The starting design is an antibody Fv, with a heavy chain (HC) and a light chain (LC), set against a type II toxin-antitoxin system toxin of the PemK/MazF family from Planctomycetota.

Target sequence, possibly a single domain: MPSTTTCKTGDVVLVRFPFTDLTTHKRRPVLVVSPNEFSARHGDIVIVPLTSRAQGREFQLDKWREAGLINPTWLKALIATVAESLVEKRLGSLHPKDEGKVASVLGTLIEAKFIG

Starting design: VH: QVQLTESGPGLVAPSQSLSITCTVSGFSLTSYDVHWVRQPPGKGLEWLVVIELNGEKYYNSALKSRLSISKDNSKSQVFLKMNSLQTDDTAMYYCARSQKEMYWGQGTTLTVSS VL: DIELTQSPATLSVTPGDSVSLSCRASQSVEYGLHWYQQKSHESPRLLIKYINDLQSGIPSRFSGSGSGTDFTLSINSVETEDFGMYFCQQEKDGIYTFGGGTKLEIK

A model of the two together, with the target as the first chain:
């Protein structure tokens, strides 16, 4: 656990998933989408999982290498809250050119009328 | 203070079974994974098995048919069993905690000899 | 299972030299590549986790790098306490593998 710095919005981090589902992977890169103050108050982060399994083009990060990822990478259309203590490593940060894709993906998950 | 201590039989005849215990202190087995690793004399490290905090288990594929692992959370003990011992199973056997800060036991020697 | 090949098997150096130890994987390893040191008659010690995360208490002269199948442990200005065995370890899909080790010895 970092001694002085918590995860920040836009960080790309490696997390230990609490469950083994149909995959055998125990660690997965994720994008932090929660505000910094959310993690300061709750000890949690809100994330969008990342995958190297091809998805639609609208989910593909254009600047995945600059974000610290090692493979071509897609956003999963999924959102979750995880404990910050499950972060194993900070890989990098989302490149600004990919922010629009993240916003689009989040917009498909949350109805606009529930956003104030 | 985190500590792991291995205890085992020392000397075992070929074809017999090994039972080794890892006793831990300073942490809960419900919060950390524990691994077994062995090292033959003068040779490198060989990972054997992990038992995870939630009880899930993963094995070295070459040894899986001979290995079993279990734990007793209330006694802070992890148990390794290996069947059908041969002389090339002679090694130092370590248990280790891998998450966050890494801790190793001092190891226990197993000699497989007639 | 993924095999790790470490080279060279032995590296003889004078204190003050800088060295690089190689670890090559038989398949791509994403992030789960770790480095350990083992001195004579001691348990192994974790130096670096996840390719390049230097562990608490480990001198900054140690560093890790690499990706895919090729990984390197670098020691900048070797000190006498650094002599011993060095192992890489990979973790993928819950399965772990050690490399065969590199012995760092005094010239």
């Amino acid at each position: 656990m970092p001694s002085t710095t918590t995860c920040k919005t836009g960080d790309v981090v490696l997390v230990r998933f609490p469950f083994t589902d149909l995959t055998t992977h125990k660690r997965r890169p994720v994008l932090v989408v929660s505000p910094n103050e959310f993690s300061a108050r709750h000890g949690d982060i809100v994330i969008v999982p990342l995958t190297s399994r091809a998805q639609g083009r609208e989910f593909q990060l254009d600047k995945w290498r600059e974000a610290g990822l090692i493979n071509p990478t897609w956003l999963k259309a999924l959102i979750a809250t995880v404990a910050e203590s499950l972060v194993e490593k900070r890989l990098g940060s989302l490149h600004p050119k990919d922010e629009g894709k993240v916003a689009s993906v989040l917009g498909t998950l949350i109805e606009a009328k529930f956003i104030g | 203070q985190v500590q792991l201590t291995e205890s085992g039989p020392g000397l075992v005849a070929p074809s017999q079974s090994l039972s080794i215990t890892c006793t831990v202190s300073g942490f809960s087995l419900t919060s950390y994974d524990v691994h077994w690793v062995r090292q033959p004399p003068g040779k490198g490290l060989e990972w054997l098995v992990v038992i995870e905090l939630n009880g899930e288990k993963y094995y070295n594929s070459a040894l899986k048919s001979r290995l079993s692992i279990s734990k007793d959370n209330s006694k802070s003990q992890v148990f390794l069993k290996m069947n059908s011992l041969q002389t090339d199973d002679t090694a130092m056997y370590y248990c280790a905690r891998s998450q966050k800060e890494m801790y190793w036991g001092q190891g226990t020697t197993l000699t497989v000899s007639s | 299972d993924i095999e790790l090949t470490q080279s060279p098997a032995t590296l003889s150096v004078t204190p003050g030299d800088s060295v690089s130890l190689s670890c090559r994987a038989s398949q791509s390893v994403e992030y789960g590549l770790h480095w350990y040191q083992q001195k004579s008659h001691e348990s192994p010690r974790l130096l670096i986790k996840y390719i390049n995360d230097l562990q608490s208490g480990i001198p900054s002269r140690f560093s890790g790098s690499g990706s895919g199948t090729d990984f390197t442990l670098s020691i900048n200005s070797v000190e006498t306490e650094d002599f011993g065995m060095y192992f890489c370890q990979q973790e993928k899909d819950g399965i772990y593998t050690f490399g065969g080790g590199t012995k760092l010895e005094i010239k």

Numbering runs sequentially along each chain. Binder residues carry an HC or LC label, and unlabelled ones belong to the target. All structures and effects here come from computation, not experiment.

The heavy chain meets the target through charge: HC D33 and HC E52 form salt bridges with R16, while HC E52 and HC E56 pair with K26. In the light chain, LC Y31 rests against L14, I70 and L91, with LC E30 also on I70. LC Y50 lies across L14, E88 and K89, and LC N52 and LC D53 make polar contacts with K89. LC E91 pairs with R27, and LC D93 reaches the loop at T24 and H25.

Each variant is built on, and compared with, the best design so far: the incumbent.

## Variant 1: both chains

What's the verdict on HC D33Y, HC N54W, HC Y58P and LC Y50M together?

Result: Unfavourable, with far weaker predicted binding. The variant has no reliable placement on the target. It removes the acid that paired with R16 and the LC Y50 ring, along with two CDR-H2 side chains that only graze P18 and K26. The first two losses are plausible causes, but the four substitutions can't be separated.

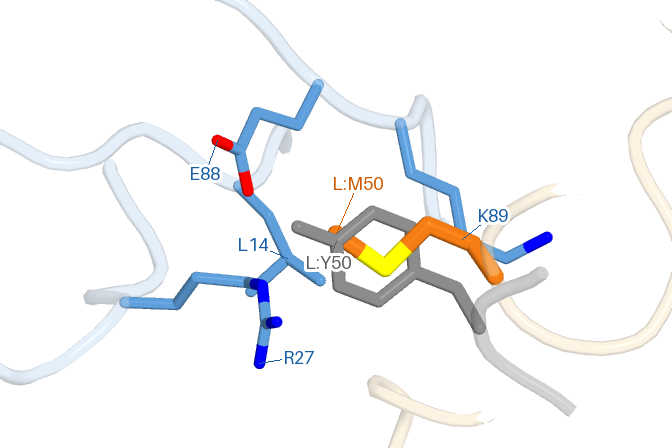
LC Y50M beside target L14, R27, E88 and K89, with the old side chain gray, the new one orange and target residues blue. Only one of the repeated predictions is pictured each time, with dashes for its possible hydrogen bonds; only those that persist from model to model count as bonds in the text.

## Variant 2: LC 50

Relative to the incumbent, would LC Y50F be expected to raise or lower binding?

Result: Neither; it would likely leave binding about the same. Removing the hydroxyl costs hydrogen bonds to R27 and E88, but phenylalanine packs against both, as well as L14 and K89, and keeps the backbone hydrogen bond to K89. The hydroxyl seems dispensable. The starting design stays the incumbent.

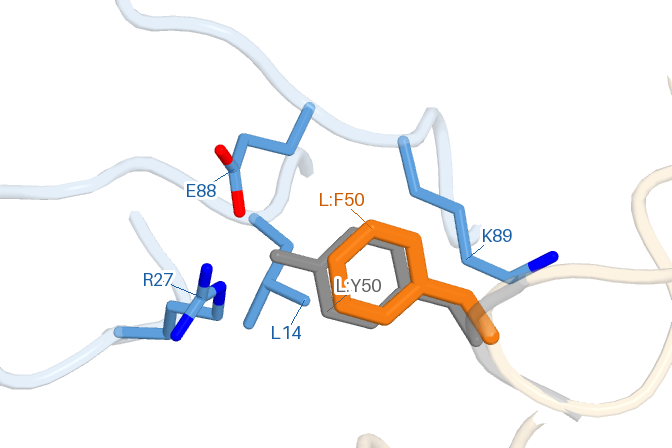
LC Y50F with target L14, R27, E88 and K89.

## Variant 3: CDR-L1 and CDR-L3

Is the variant with LC E30F, LC Y31F, LC D93Q and LC Y96Q a weaker or stronger partner?

Result: Much weaker, the prediction suggests. The original residues cover the hydrophobic patch around I70, hydrogen bond to H25 and brush R27. Phenylalanine might look suited to that patch, but the modelled complex is too uncertain to show which substitution is at fault.

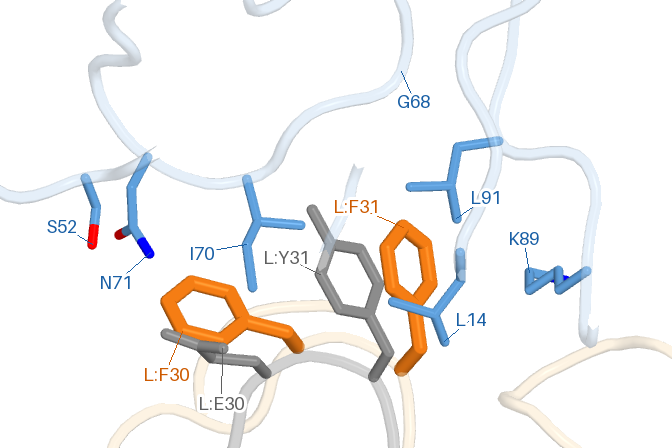
LC Y31F and LC E30F overlaid on the incumbent's pose, near target L14, I70, K89 and L91.

## Variant 4: both chains

So if I introduce HC Q99I, LC Y31W, LC Y50F and LC E91D, does binding go down?

Result: No, it's predicted to go up. HC I99 in CDR-H3 packs against R16, which glutamine only skimmed. The larger ring of LC W31 adds L69 to its contacts with L14, I70 and L91. LC D91 is shorter than glutamate and gives up packing on R27, but keeps the salt bridge.

Wider nonpolar contact may explain the gain, though no single substitution can claim it, and LC Y50F was neutral alone. All four go into the new incumbent.

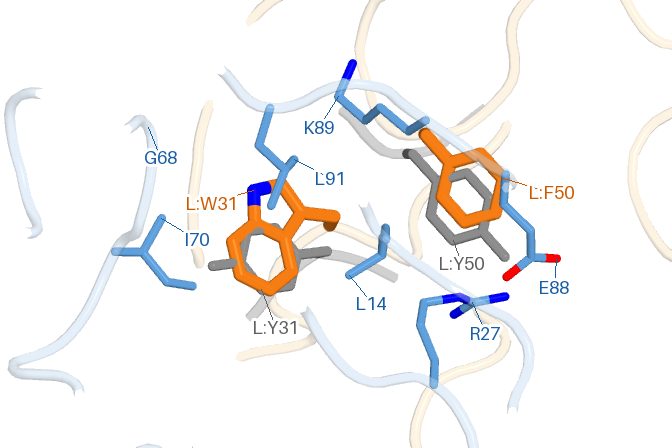
LC Y31W and LC Y50F among target L14, R27, I70, E88, K89 and L91.

## Variant 5: CDR-H2 and the light chain

What's the verdict on HC E52K, HC Y58D, LC N52L and LC D93P?

Result: Strongly unfavourable in the model, which finds no dependable pose. HC E52K puts a positive charge where an acid paired with R16, so repulsion is a reasonable suspicion. But the variant also removes the HC Y58 ring from K26, takes away the LC N52 side chain that hydrogen bonds to K89, and constrains CDR-L3 with proline. Any could contribute.

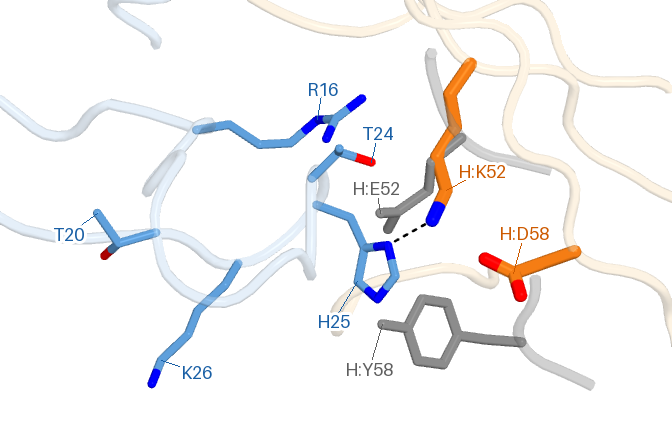
HC E52K and HC Y58D near target R16, T20, H25 and K26.

## Variant 6: both chains

Would HC E52Y, LC E30L, LC F50A and LC D93S be expected to raise or lower binding?

Result: Lower it sharply, most likely. No convincing arrangement of the complex emerges. R16 loses an acidic partner, and alanine is too small to cover the surface under LC F50. Both look costly, but their effects are tangled with the changes beside I70 and the T24 loop.

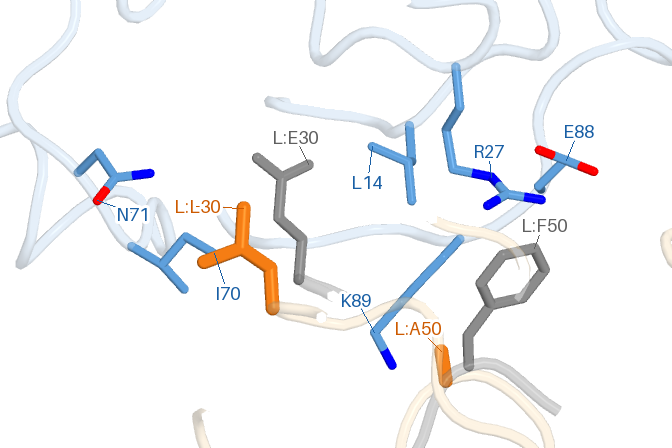
LC F50A and LC E30L overlaid on the incumbent's pose, near target L14, R27, I70, E88 and K89.

## Variant 7: LC 50

Is the LC F50G variant a weaker or stronger partner?

Result: Far weaker, by the prediction. Glycine keeps the backbone hydrogen bond to K89 but loses all the ring's packing on L14, R27, E88 and K89. The binder shifts, making new contacts at L86 and the E88 backbone but bringing LC D91 close to the like-charged E88. Since tyrosine and phenylalanine perform alike, the ring appears to be what this CDR-L2 position needs.

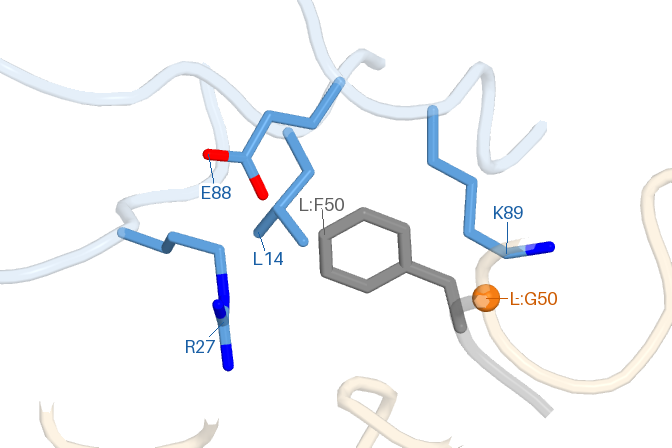
LC F50G with target L14, R27, E88 and K89.

## Variant 8: both chains

So if I introduce HC E56D, LC W31L, LC F50Y and LC D91E, does binding go down?

Result: Yes, predicted binding drops steeply, and the variant's position on the target is unresolved. Two substitutions simply restore starting residues. The others shorten HC E56, which hydrogen bonds to T20 in the incumbent, and shrink LC W31 on the hydrophobic patch. Lost coverage of that patch is a candidate explanation, which this variant alone can't establish.

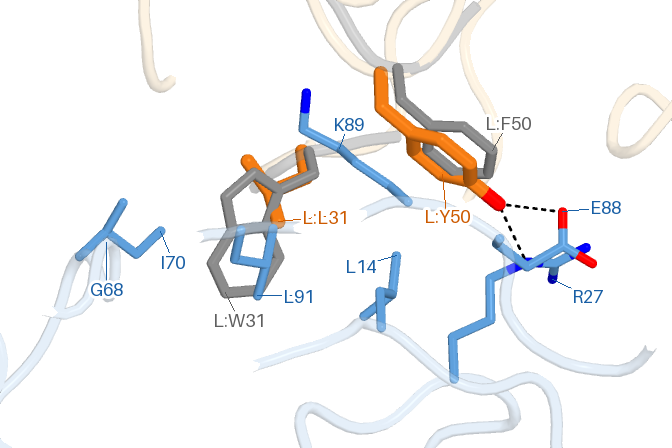
LC F50Y and LC W31L among target L14, R27, I70, E88, K89 and L91.

## Variant 9: HC 58

What's the verdict on HC Y58N?

Result: Neutral. Predicted binding is essentially unchanged. Tyrosine leans on K26, whereas asparagine makes no lasting contact with the target. That CDR-H2 contact apparently contributes little. The incumbent keeps its tyrosine.

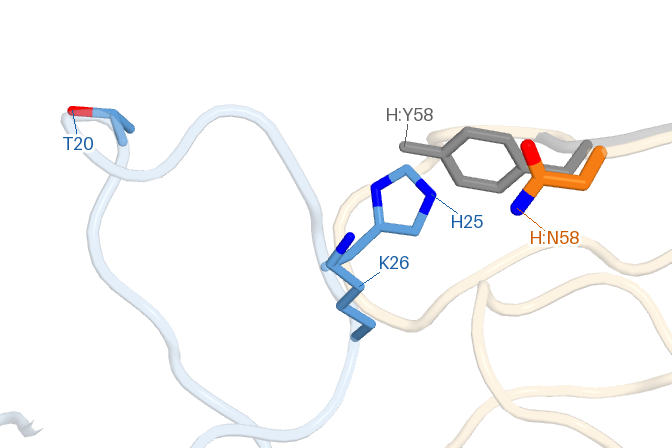
HC Y58N near target T20, H25 and K26.

## Variant 10: LC 94

Would LC G94W be expected to raise or lower binding?

Result: Raise it, most likely. Glycine makes no persistent contact from this spot in CDR-L3, while tryptophan lies against T24, H25 and K26. LC D91 also gains a salt bridge with K26 and LC W31 reaches K89, although HC E52 no longer packs on K26. The broad ring probably fills unused space and helps settle the neighbouring contacts. LC W94 joins the incumbent.

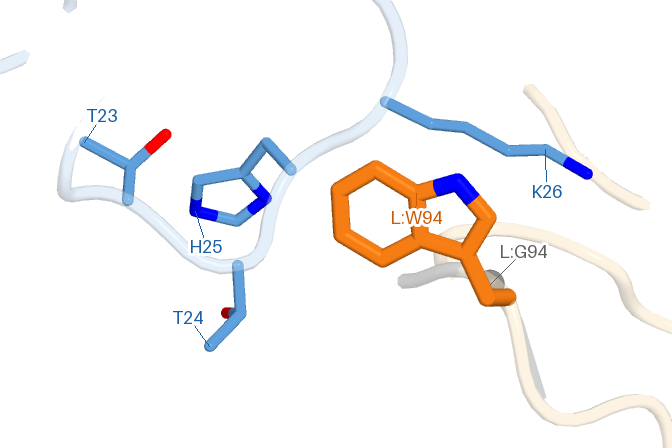
LC G94W against target T23, T24, H25 and K26.

## Variant 11: HC 98

Is the HC S98T variant a weaker or stronger partner?

Result: Apparently neither, in the model. This CDR-H3 position has no consistent target contact with either side chain, so an extra methyl group has little to act on. A new hydrogen bond from HC K100 to the S85 backbone brings no clear benefit, and serine stays.

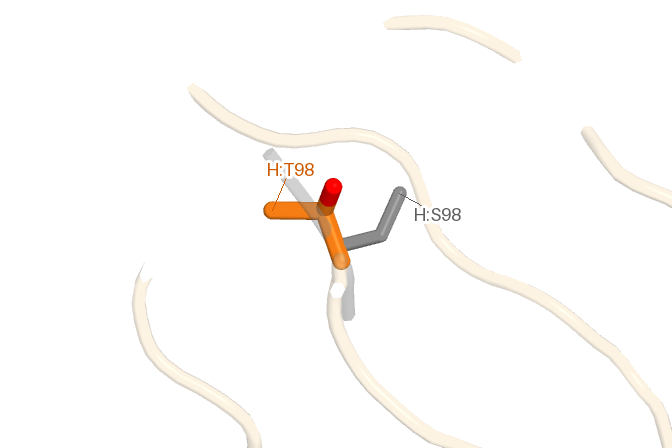
HC S98T, with no target residue close enough to be drawn.

## Variant 12: HC 33

So if I introduce HC D33N, does binding go down?

Result: Yes, it's predicted to fall a long way. Asparagine is nearly the same shape as aspartate but uncharged, and the salt bridge from CDR-H1 to R16 gives way to a glancing contact with T24. The binder moves, HC E52 loses its own bridge to R16, and LC W31 slips off P29 and K89. This charge seems to hold much of the interface in place.

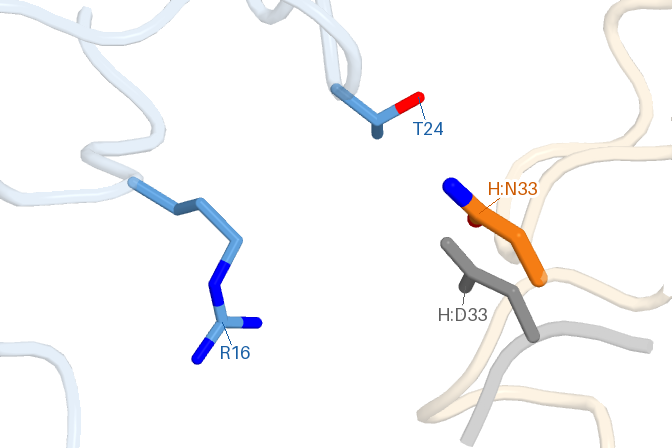
HC D33N with target R16 and T24.

## Variant 13: LC 91

What's the verdict on LC D91G?

Result: Unfavourable, with weaker predicted binding. LC D91 forms salt bridges and backbone hydrogen bonds with both K26 and R27. Glycine retains only a faint contact with R27, and LC W31 loses K89. An acid seems well suited to these adjacent positive charges, though the penalty is smaller than at HC 33.

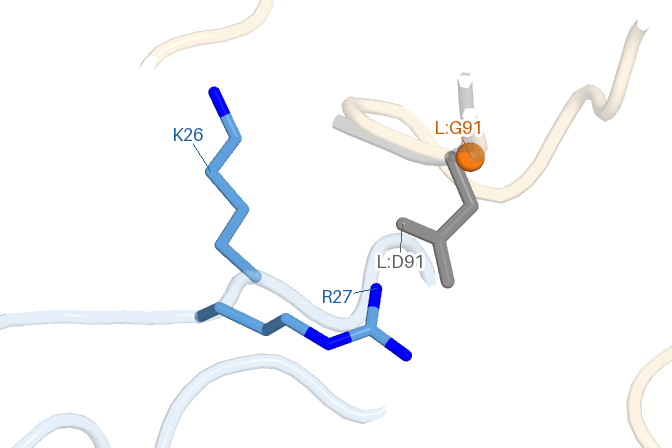
LC D91G with target K26 and R27.

## Variant 14: LC 31

Would LC W31L alone be expected to raise or lower binding?

Result: Lower it greatly, most likely. From CDR-L1, tryptophan spans L14, P29, L69, I70, K89 and L91, while leucine scarcely reaches L14 and L91. LC F50 also loses its backbone hydrogen bond to K89, and new packing at P18 and K89 doesn't compensate. Being hydrophobic appears insufficient without a broad surface. This substitution could account for much of the loss in variant 8.

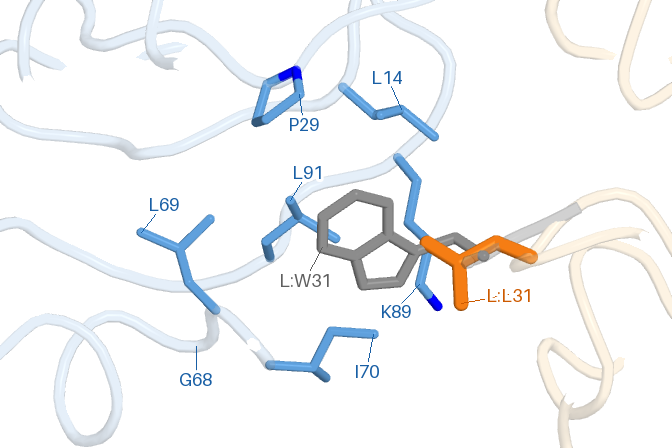
LC W31L among target L14, P29, L69, I70, K89 and L91.

## Variant 15: LC 96

Is the LC Y96D variant a weaker or stronger partner?

Result: Stronger, the prediction suggests. The contacts don't explain why: both side chains only brush K26, and LC W31 loses its contact with P29. An extra negative charge in CDR-L3 may suit the positive surface nearby, but no new salt bridge appears. LC D96 is carried forward.

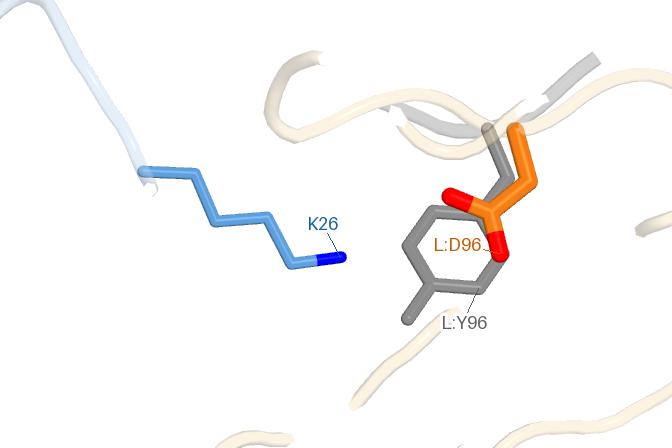
LC Y96D near target K26.

## Variant 16: HC 33

So if I introduce HC D33W, does binding go down?

Result: Yes, the model shows a large drop. Tryptophan packs against R16 but can't form a salt bridge with it. As with asparagine, HC E52 loses its bridge to R16 and LC W31 loses K89. Both the similar-sized amide and the big ring fare badly, which points to a need for negative charge.

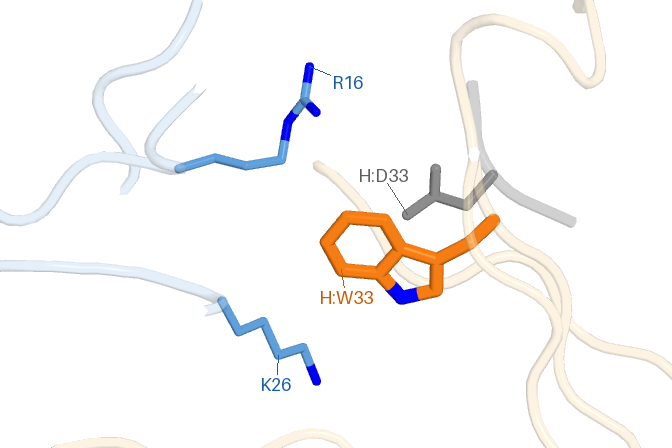
HC D33W with target R16 and K26.

## Variant 17: LC 92

What's the verdict on LC K92D?

Result: Unfavourable, with much weaker predicted binding. Lysine and aspartate both make only marginal contact with K26 and R27, so the visible changes are elsewhere. LC D96 gains a salt bridge to K26 as LC D91 loses one, and K89 loses both the LC W31 packing and the LC F50 backbone hydrogen bond. Another acid in an already acidic CDR-L3 may disturb the loop.

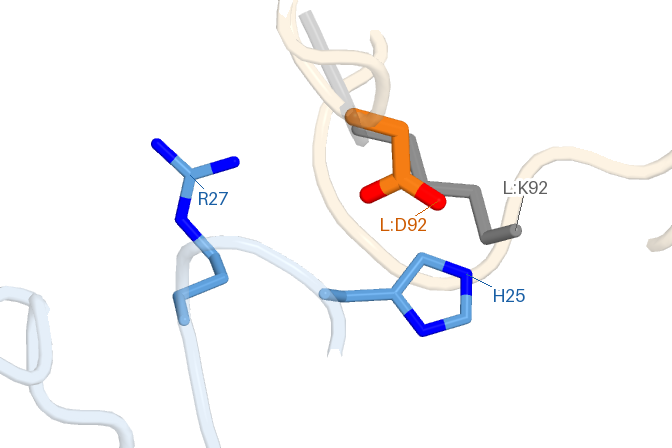
LC K92D near target H25 and R27.

## What this target wants

The best design is variant 15, carrying HC Q99I, LC Y31W, LC Y50F, LC E91D, LC G94W and LC Y96D. It has a confidently modelled interface and is predicted to bind far better than the start.

Final design: VH: QVQLTESGPGLVAPSQSLSITCTVSGFSLTSYDVHWVRQPPGKGLEWLVVIELNGEKYYNSALKSRLSISKDNSKSQVFLKMNSLQTDDTAMYYCARSIKEMYWGQGTTLTVSS VL: DIELTQSPATLSVTPGDSVSLSCRASQSVEWGLHWYQQKSHESPRLLIKFINDLQSGIPSRFSGSGSGTDFTLSINSVETEDFGMYFCQQDKDWIDTFGGGTKLEIK

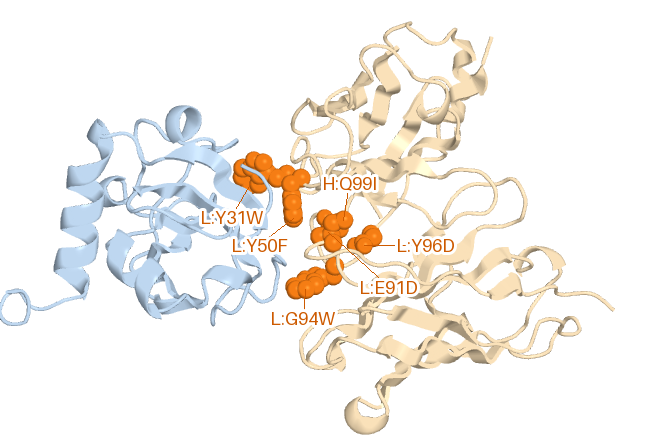
The whole final complex, with the target pale blue, the binder pale orange and side chains that differ from the start as orange spheres.

The predictions favour well-placed acids against the target's positive charges. HC D33 pairs with R16, supported by HC E52, and LC D91 engages K26 and R27. LC N52 and LC D53 supply polar partners for K89, though neither is tested alone. Aspartate is also preferred to tyrosine at LC 96, for reasons that remain unclear.

They also favour broad aromatic side chains at three positions: tryptophan at LC 31 over L14, L69, I70 and L91; phenylalanine or tyrosine at LC 50 against L14, R27, E88 and K89; and tryptophan at LC 94 beside K26. HC 58 and HC 98 tolerate the substitutions tried there.

The changes to avoid, on these predictions, are removing the charge at HC 33 or LC 91, trading the rings at LC 31 or LC 50 for smaller side chains, and adding an acid at LC 92 just because positive target residues lie nearby.